The target is a DUF2795 domain-containing protein from Gammaproteobacteria.

Target sequence: MTQGIGGKSPATITPYLKGIDFPANREMLVDQARGNGADSSVIETIGKLPDKDYENMADVMACYSET

Starting nanobody, numbered sequentially along the chain: QVQLQESGGGLVQAGGSLTLSCAVSGLTGSIEMMGWFRQAPGKEREFVAAILWIDGDTYYTDSVKGRFTISRDNAKNTVFLQMNSLKPEDTAVYYCAALLLRRDPSSGELVAQLYWGQGTQVTVSS

The two are predicted to dock like this:
Amino acid sequence: MTQGIGGKSPATITPYLKGIDFPANREMLVDQARGNGADSSVIETIGKLPDKDYENMADVMACYSET
Amino acid sequence: QVQLQESGGGLVQAGGSLTLSCAVSGLTGSIEMMGWFRQAPGKEREFVAAILWIDGDTYYTDSVKGRFTISRDNAKNTVFLQMNSLKPEDTAVYYCAALLLRRDPSSGELVAQLYWGQGTQVTVSS
Repeated sequence: MTQGIGGKSPATITPYLKGIDFPANREMLVDQARGNGADSSVIETIGKLPDKDYENMADVMACYSET
Repeated sequence: QVQLQESGGGLVQAGGSLTLSCAVSGLTGSIEMMGWFRQAPGKEREFVAAILWIDGDTYYTDSVKGRFTISRDNAKNTVFLQMNSLKPEDTAVYYCAALLLRRDPSSGELVAQLYWGQGTQVTVSS
């Protein structure tokens, strides 16, 4: 029934953060993603971010360089 | 192997224009964001511009607003930076960056990773 094109389509993060108000910390990003219907794998990926204040979406995405 | 190919750099007079491009090859996931950073001699690499891949939203550092425009071609996995009204202080090596998401085939976990191009020199003469 649910059709995510075979279930394991390439994932994305940024649409699940639509509506976020910056500056935002990690908890706010997670809450926004939950409210936008993100599944557990997206939530886990956001949860790996450093807990700091983010100024914009580019700032959020750049922090993944540390993995 | 994921690789970022930059092109379009060069020497230009102040007030001139250049267009940088960067294409991703070897993609094994999806692009979340692409952008440009730059590094002048003796300085730290600094953010210039970024574009969110799905929505197309853009971000710029203050010193380039109104002069630089980032855009993308989704079908070609390519990002562009149009640089107008160039100034000597824009002289730097410009690096393309891409944030990719993929699923690790061995663990099944979602992995986000930032990839970098090799850089292209932009020199603005007065």

All structures and binding outcomes described here were computed, not measured.

## Variant 1: L52→M/I54→V

The CDR2 mutations L52→M/I54→V lowered predicted affinity relative to the starting design. Binder L52 had rested against target T14, while I54 grazed target T12 and P15. The variant could not be placed reliably on the target, and neither mutation could be singled out.

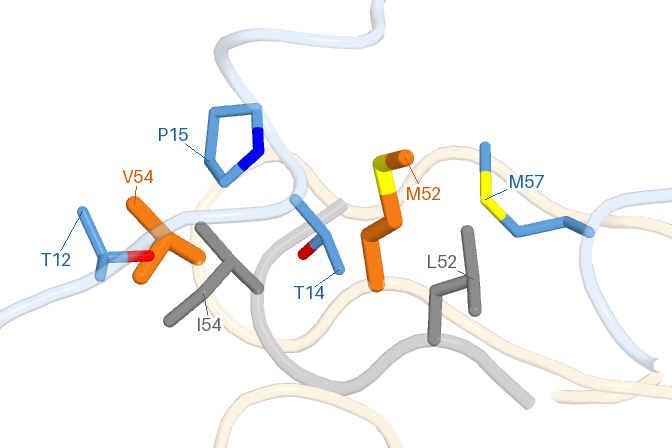
L52→M/I54→V near target T12, T14, P15 and M57, with old side chains gray, new ones orange and target residues blue. Throughout, dashed lines are the polar contacts of just the one model drawn; the text goes by what most predictions agree on, which may be fewer bonds.

## Variant 2: S30→L

Predicted affinity was also lower with S30→L in CDR1. The serine had hydrogen-bonded to the backbone of target A11. A leucine side chain cannot make that bond, a plausible cost, though its own placement was uncertain.

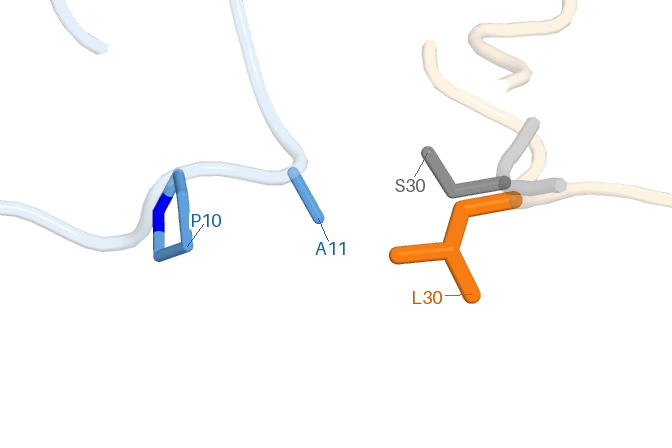
S30→L beside target P10 and A11.

## Variant 3: E32→D/L52→K/L101→I

Combining E32→D/L52→K/L101→I gave far lower predicted affinity. Binder E32 had hydrogen-bonded to target T12 and T14 and to the backbone of I13 and T14, with binder L52 and L101 lying along the same stretch. No dependable pose emerged. The shorter aspartate may have fallen short of those partners, but the added positive charge or the altered branching could also have mattered.

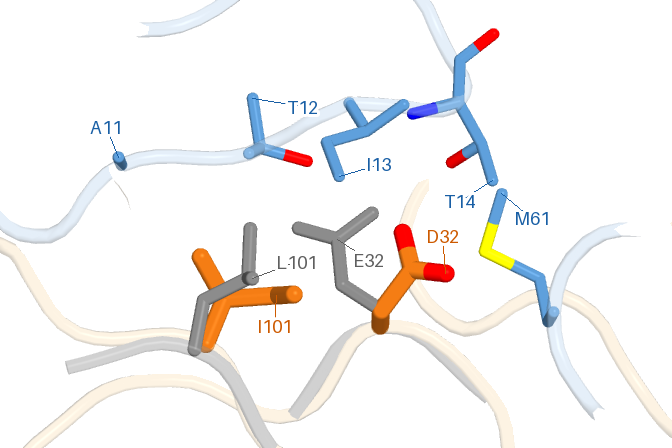
E32→D and L101→I overlaid on the earlier pose, with target A11, T12, I13, T14 and M61.

## Variant 4: E32→S/I54→E

With E32→S/I54→E, predicted affinity fell. Serine lacks the reach and charge of the glutamate that had engaged target T12 through T14, and binder position 54 gained a charge near the nonpolar ring of target P15. Either could have hurt, but the new contacts were unresolved.

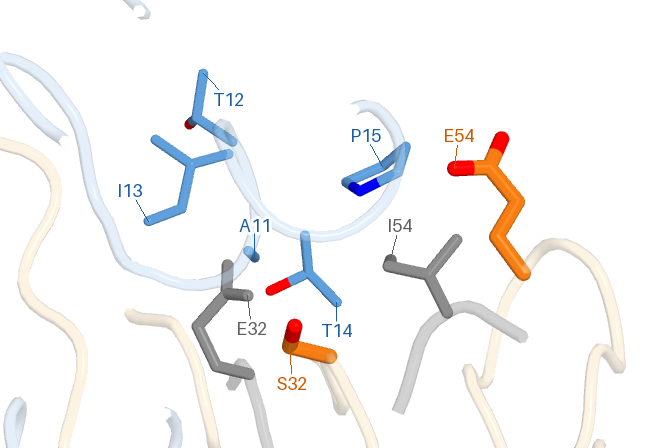
E32→S/I54→E along target A11 through P15.

## Variant 5: M33→T/Y59→I

The pair M33→T/Y59→I sharply lowered predicted affinity. Binder M33 had met target M61, and binder Y59 had met target M57. Shorter, beta-branched side chains may have covered these methionines poorly, although there was no trustworthy pose to check.

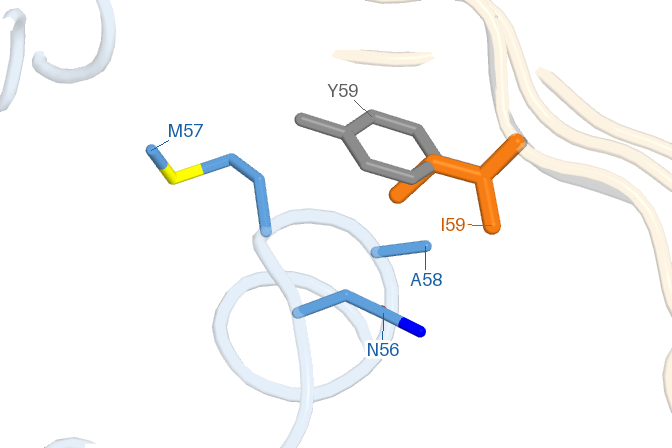
Y59→I overlaid on the earlier pose, beside target N56, M57 and A58.

## Variant 6: L100→I/R103→P

In CDR3, L100→I/R103→P left predicted affinity far lower. Binder L100 had made no persistent target contact, and R103 had sat near the like charge of target K8, so the old contacts did not explain the loss. Proline restricts the backbone and might have distorted the loop, but the bound arrangement was uncertain.

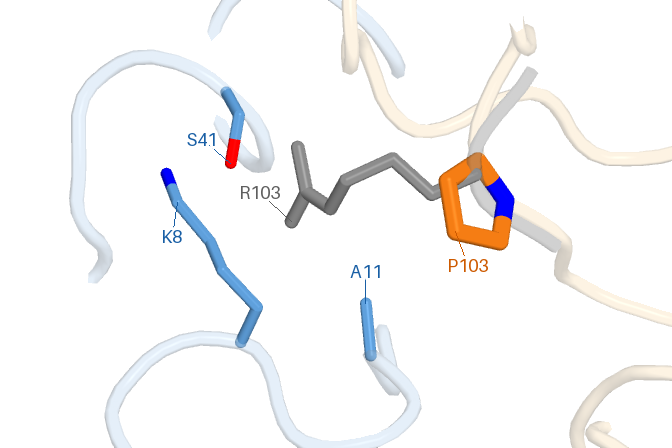
R103→P overlaid on the earlier pose, with target K8, A11 and S41.

## Variant 7: D55→H/Y59→N

Predicted affinity dropped steeply with D55→H/Y59→N. The mutations removed the carboxylate that had formed a salt bridge with target K18 and the aromatic ring that had lain against target M57. Both losses may have contributed, and no clear pose was found. The starting design remained the running best.

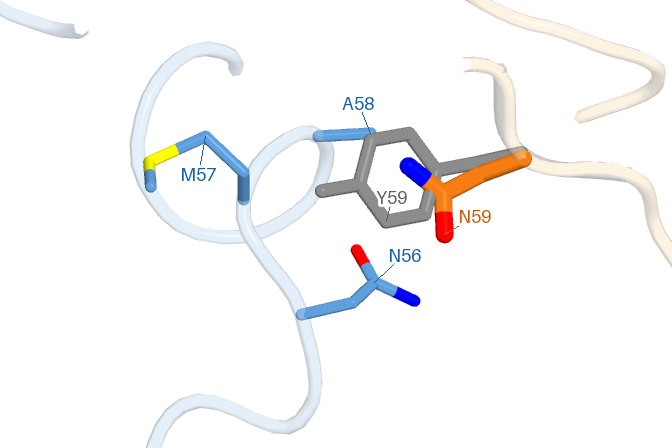
Y59→N overlaid on the earlier pose, near target N56, M57 and A58.

## Variant 8: L52→E

The single mutation L52→E raised predicted affinity, and this variant became the running best. Where leucine had contacted target T14, glutamate lay against target M57. Its methylene groups can touch a methionine while the carboxylate stays solvated, which may have suited this spot. No salt bridge from E52 was seen to account for the gain.

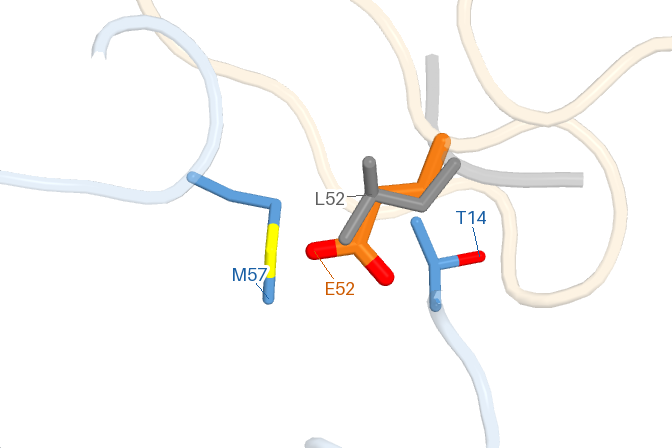
L52→E with target T14 and M57.

## Variant 9: S30→L

On the E52 background, S30→L lowered predicted affinity. The hydrogen bond to the backbone of target A11 gave way to a glancing contact. Binder E32 also lost its hydrogen bond to target T12, I54 its contact with target P15, and R103 its bond to the backbone of target S9. A new salt bridge between binder D57 and target K18 apparently did not compensate.

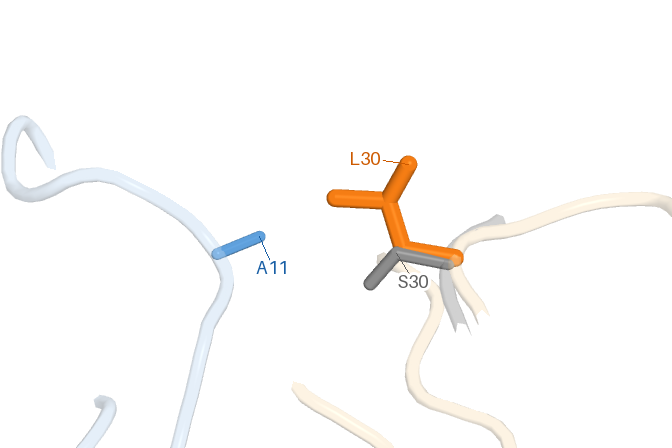
S30→L next to target A11.

## Variant 10: E52→F

Far lower predicted affinity followed E52→F. The glutamate had lain against target M57, whereas the phenylalanine variant had no well-defined placement. A rigid aromatic ring may have been too bulky here, even beside a hydrophobic partner.

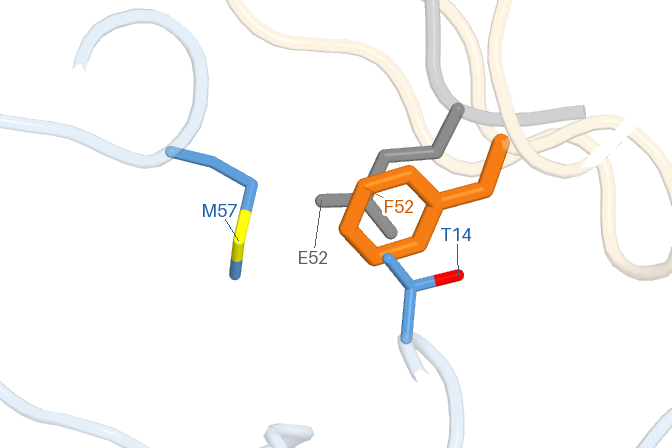
E52→F near target T14 and M57.

## Variant 11: Y59→N

On its own, Y59→N made predicted affinity much lower. In the running best, the tyrosine had covered target N56 and M57. Asparagine offers much less surface, and the lack of a reliable pose suggested that this version of the interface depended on the ring.

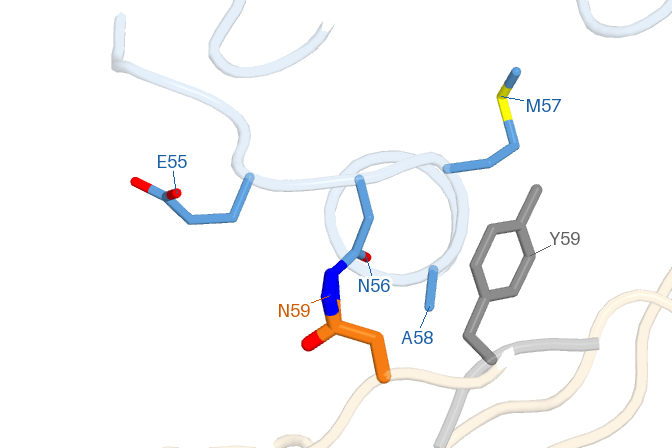
Y59→N alongside target E55, N56, M57 and A58.

## Variant 12: M34→F

The CDR1 mutation M34→F reduced predicted affinity. Both side chains only brushed target M61. Binder E52 and D57 gained salt bridges to target K18, while binder R103 lost its hydrogen bond to the backbone of target S9. These shifts did not clearly explain the decline.

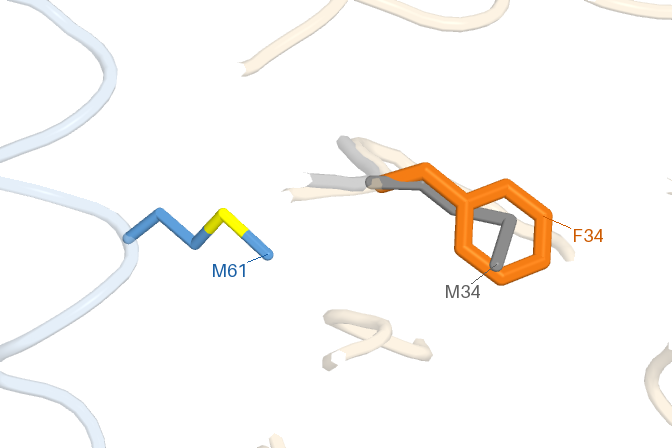
M34→F beside target M61.

## Variant 13: R102→V/A112→L/L114→M

Predicted affinity was far higher with R102→V/A112→L/L114→M, and all three CDR3 mutations joined E52 in the running best. Binder A112 had touched target Y64, and leucine extended that contact to target I13 and T45. Binder L114 had met target M61 and A62 and shared a backbone hydrogen bond with target S65, whereas methionine lay across target M61, Y64 and S65. Position 102 made no lasting target contact in either form.

Framework residues F37 and W116 also came against target S65, while binder M33, R103 and L110 lost contacts with target T14, S9 and V42, respectively. Fuller hydrophobic coverage of the helical surface around target Y64 was a plausible reason for the gain, but no mutation was tested separately.

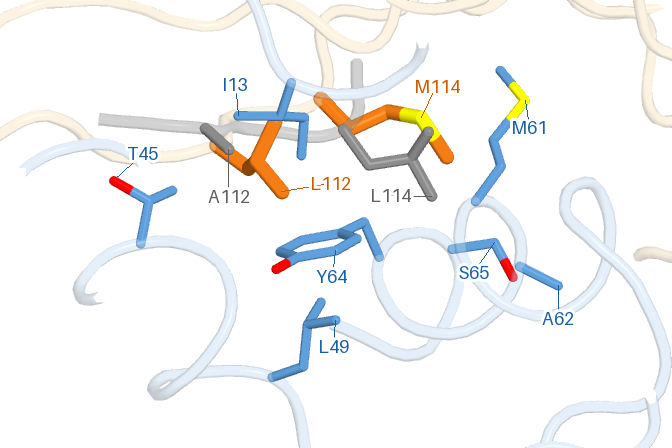
A112→L and L114→M among target I13, T45, M61, Y64 and S65.

## Variant 14: I54→F

Predicted affinity was essentially unchanged by I54→F, which was not carried forward. Phenylalanine kept the contact with target P15 and reached target T12, but binder L112 lost touch with target I13. The gain and loss may have offset each other.

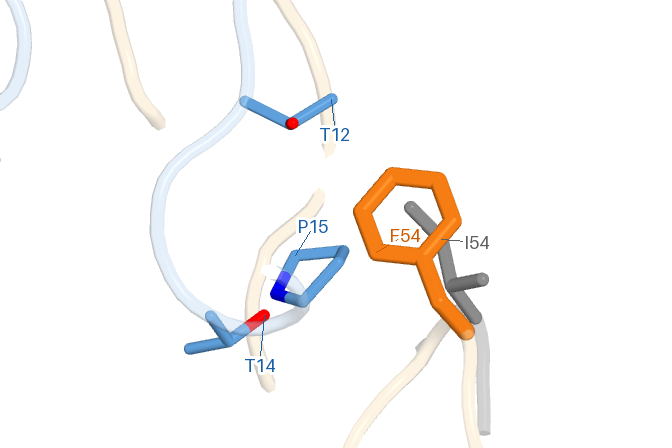
I54→F with target T12, T14 and P15.

## Variant 15: I31→L/E52→L/I54→A

Together, I31→L/E52→L/I54→A gave lower predicted affinity. Binder position 31 still had no stable target contact, and leucine at 52 met target M57 as glutamate had, but alanine at 54 scarcely reached target P15. Binder L101 lost target A11 and I13, and L110 lost a backbone hydrogen bond to target T45, although F37 gained target M61 and A62. Undoing the favorable L52→E mutation and shrinking residue 54 were both plausible costs.

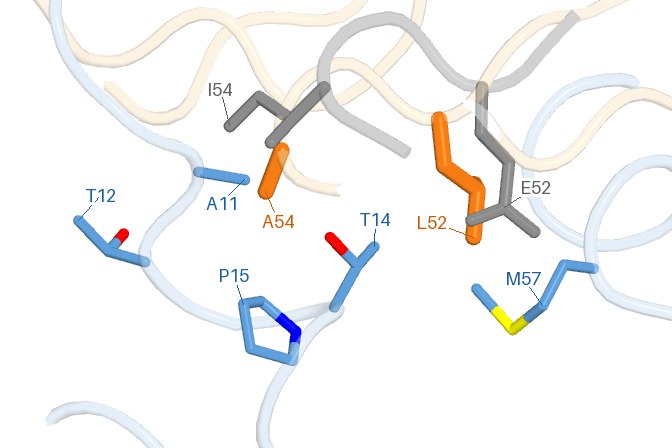
E52→L and I54→A near target T12, T14, P15 and M57.

## Variant 16: E109→D

After E109→D, predicted affinity stayed about level, and the running best kept E109. Either acid at this CDR3 position formed a salt bridge with target K48, suggesting that the flexible lysine accommodated the difference in length.

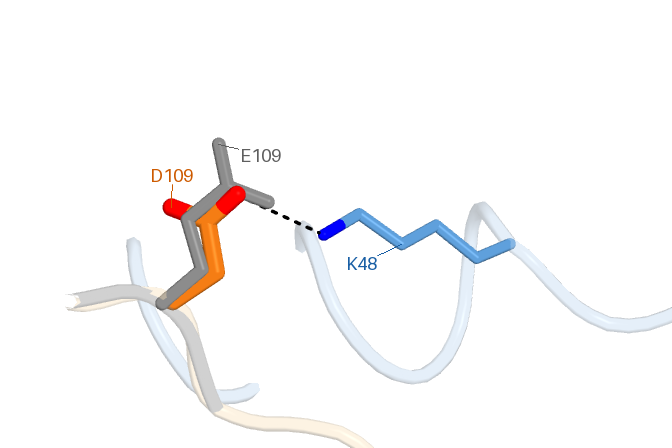
E109→D beside target K48.

## Variant 17: S30→L/Y59→N

The combination S30→L/Y59→N gave higher predicted affinity, and both mutations entered the running best. Binder L30 traded the serine's hydrogen bond for contact along target P10, A11 and T12. Binder N59 retained the tyrosine's contacts with target N56 and A58 but gave up M57. Elsewhere, binder E32 settled against target T14 and F37 against target M61, while L101 lost target A11 through I13.

Each mutation alone had lowered predicted affinity in earlier backgrounds. The remodelled CDR3 may have seated the nanobody so that leucine fitted and tyrosine was dispensable, or the two mutations may have helped each other. Neither was tried alone on this background.

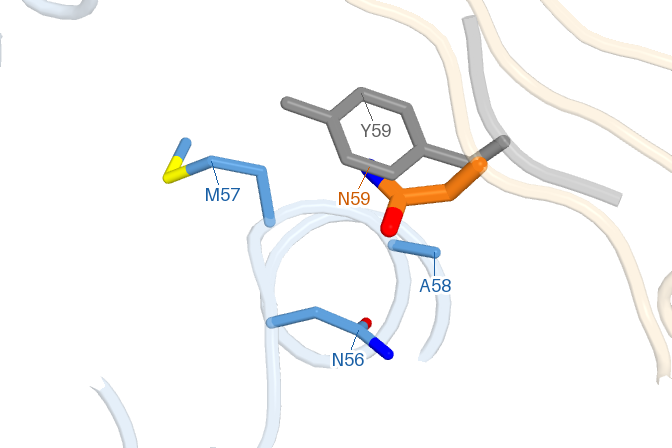
Y59→N with target N56, M57 and A58.

## Variant 18: L27→T/W53→M

Predicted affinity went down with L27→T/W53→M. Neither binder position consistently touched the target before or after. However, binder L30 lost contact with target A11 and E32 fitted less closely against target T14, while I54 gained target T12 and L101 regained target A11 and T12. The original residues may have helped shape CDR1 and CDR2, making the effect indirect.

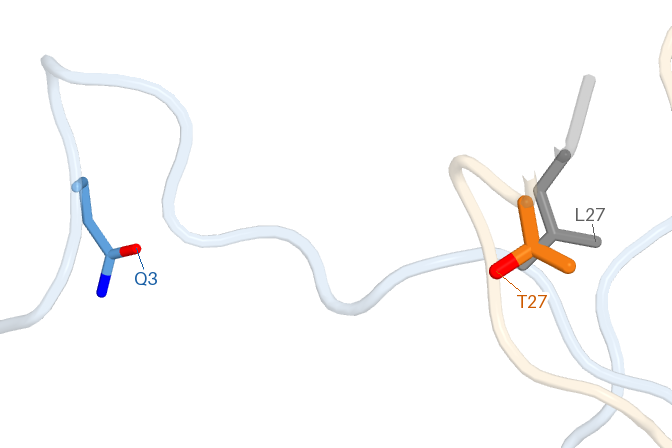
L27→T with target Q3.

## Variant 19: A50→F/L99→I

The mutations A50→F/L99→I produced a large fall in predicted affinity. Binder A50 had just reached target M61, and L99 had nestled against target M61 and Y64. Phenylalanine may have crowded this region, or isoleucine's branching may have spoiled the fit, but the pose was too uncertain to tell.

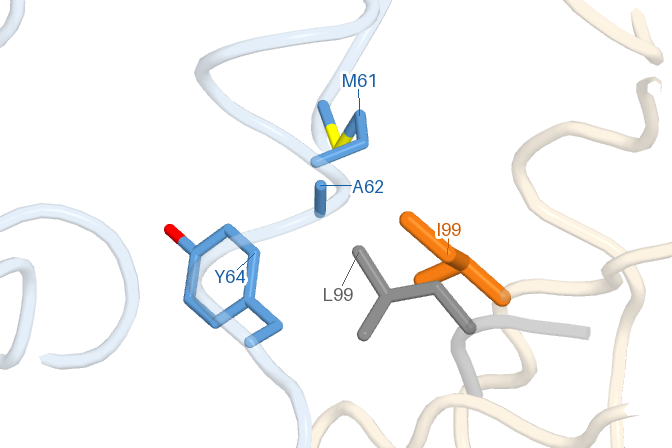
L99→I near target M61, A62 and Y64.

## What the predictions favor

The best design overall was variant 17, carrying S30→L/L52→E/Y59→N/R102→V/A112→L/L114→M. Its predicted affinity was far higher than that of the start, and its interface was modelled with confidence.

Final sequence: QVQLQESGGGLVQAGGSLTLSCAVSGLTGLIEMMGWFRQAPGKEREFVAAIEWIDGDTNYTDSVKGRFTISRDNAKNTVFLQMNSLKPEDTAVYYCAALLLVRDPSSGELVLQMYWGQGTQVTVSS

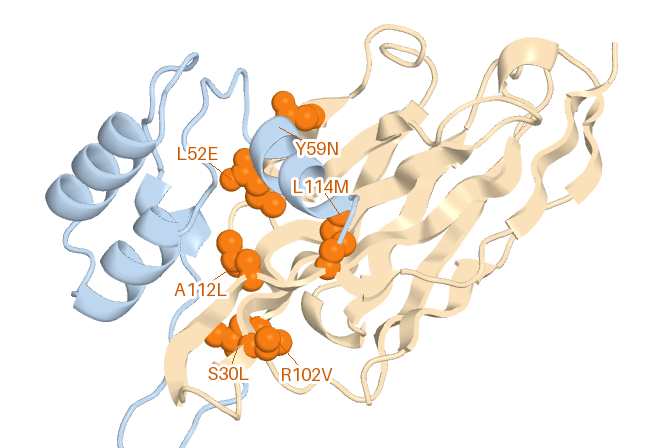
The whole final complex, with the target pale blue, the binder pale orange and side chains that differ from the start shown as orange spheres.

The predictions favor hydrophobic coverage of the target's helical surface around M57, M61 and Y64. Binder M33, L99, L112 and M114 supplied it, with framework aromatics F37, F47 and W116 extending the contact to target A58 and S65. They also favor keeping glutamate at binder position 32, long enough to hydrogen-bond to target T14 and the backbone of I13 and T14, although it was never mutated alone.

Around that core, glutamate was the preferred residue at binder position 52, beside target M57. Isoleucine or phenylalanine served at 54 against target P15, and either acid served at 109 opposite target K48. Leucine at 30 and asparagine at 59 were favored only as a pair with the remodelled CDR3; before that, serine and tyrosine fared better.

The predictions argue against phenylalanine at binder positions 34 and 52. Less directly, since these mutations came in combinations, they discourage shortening E32 or I54, bulk at 50, beta-branching at 33 or 99, proline at 103, and replacing L27 and W53 merely because they lack target contacts.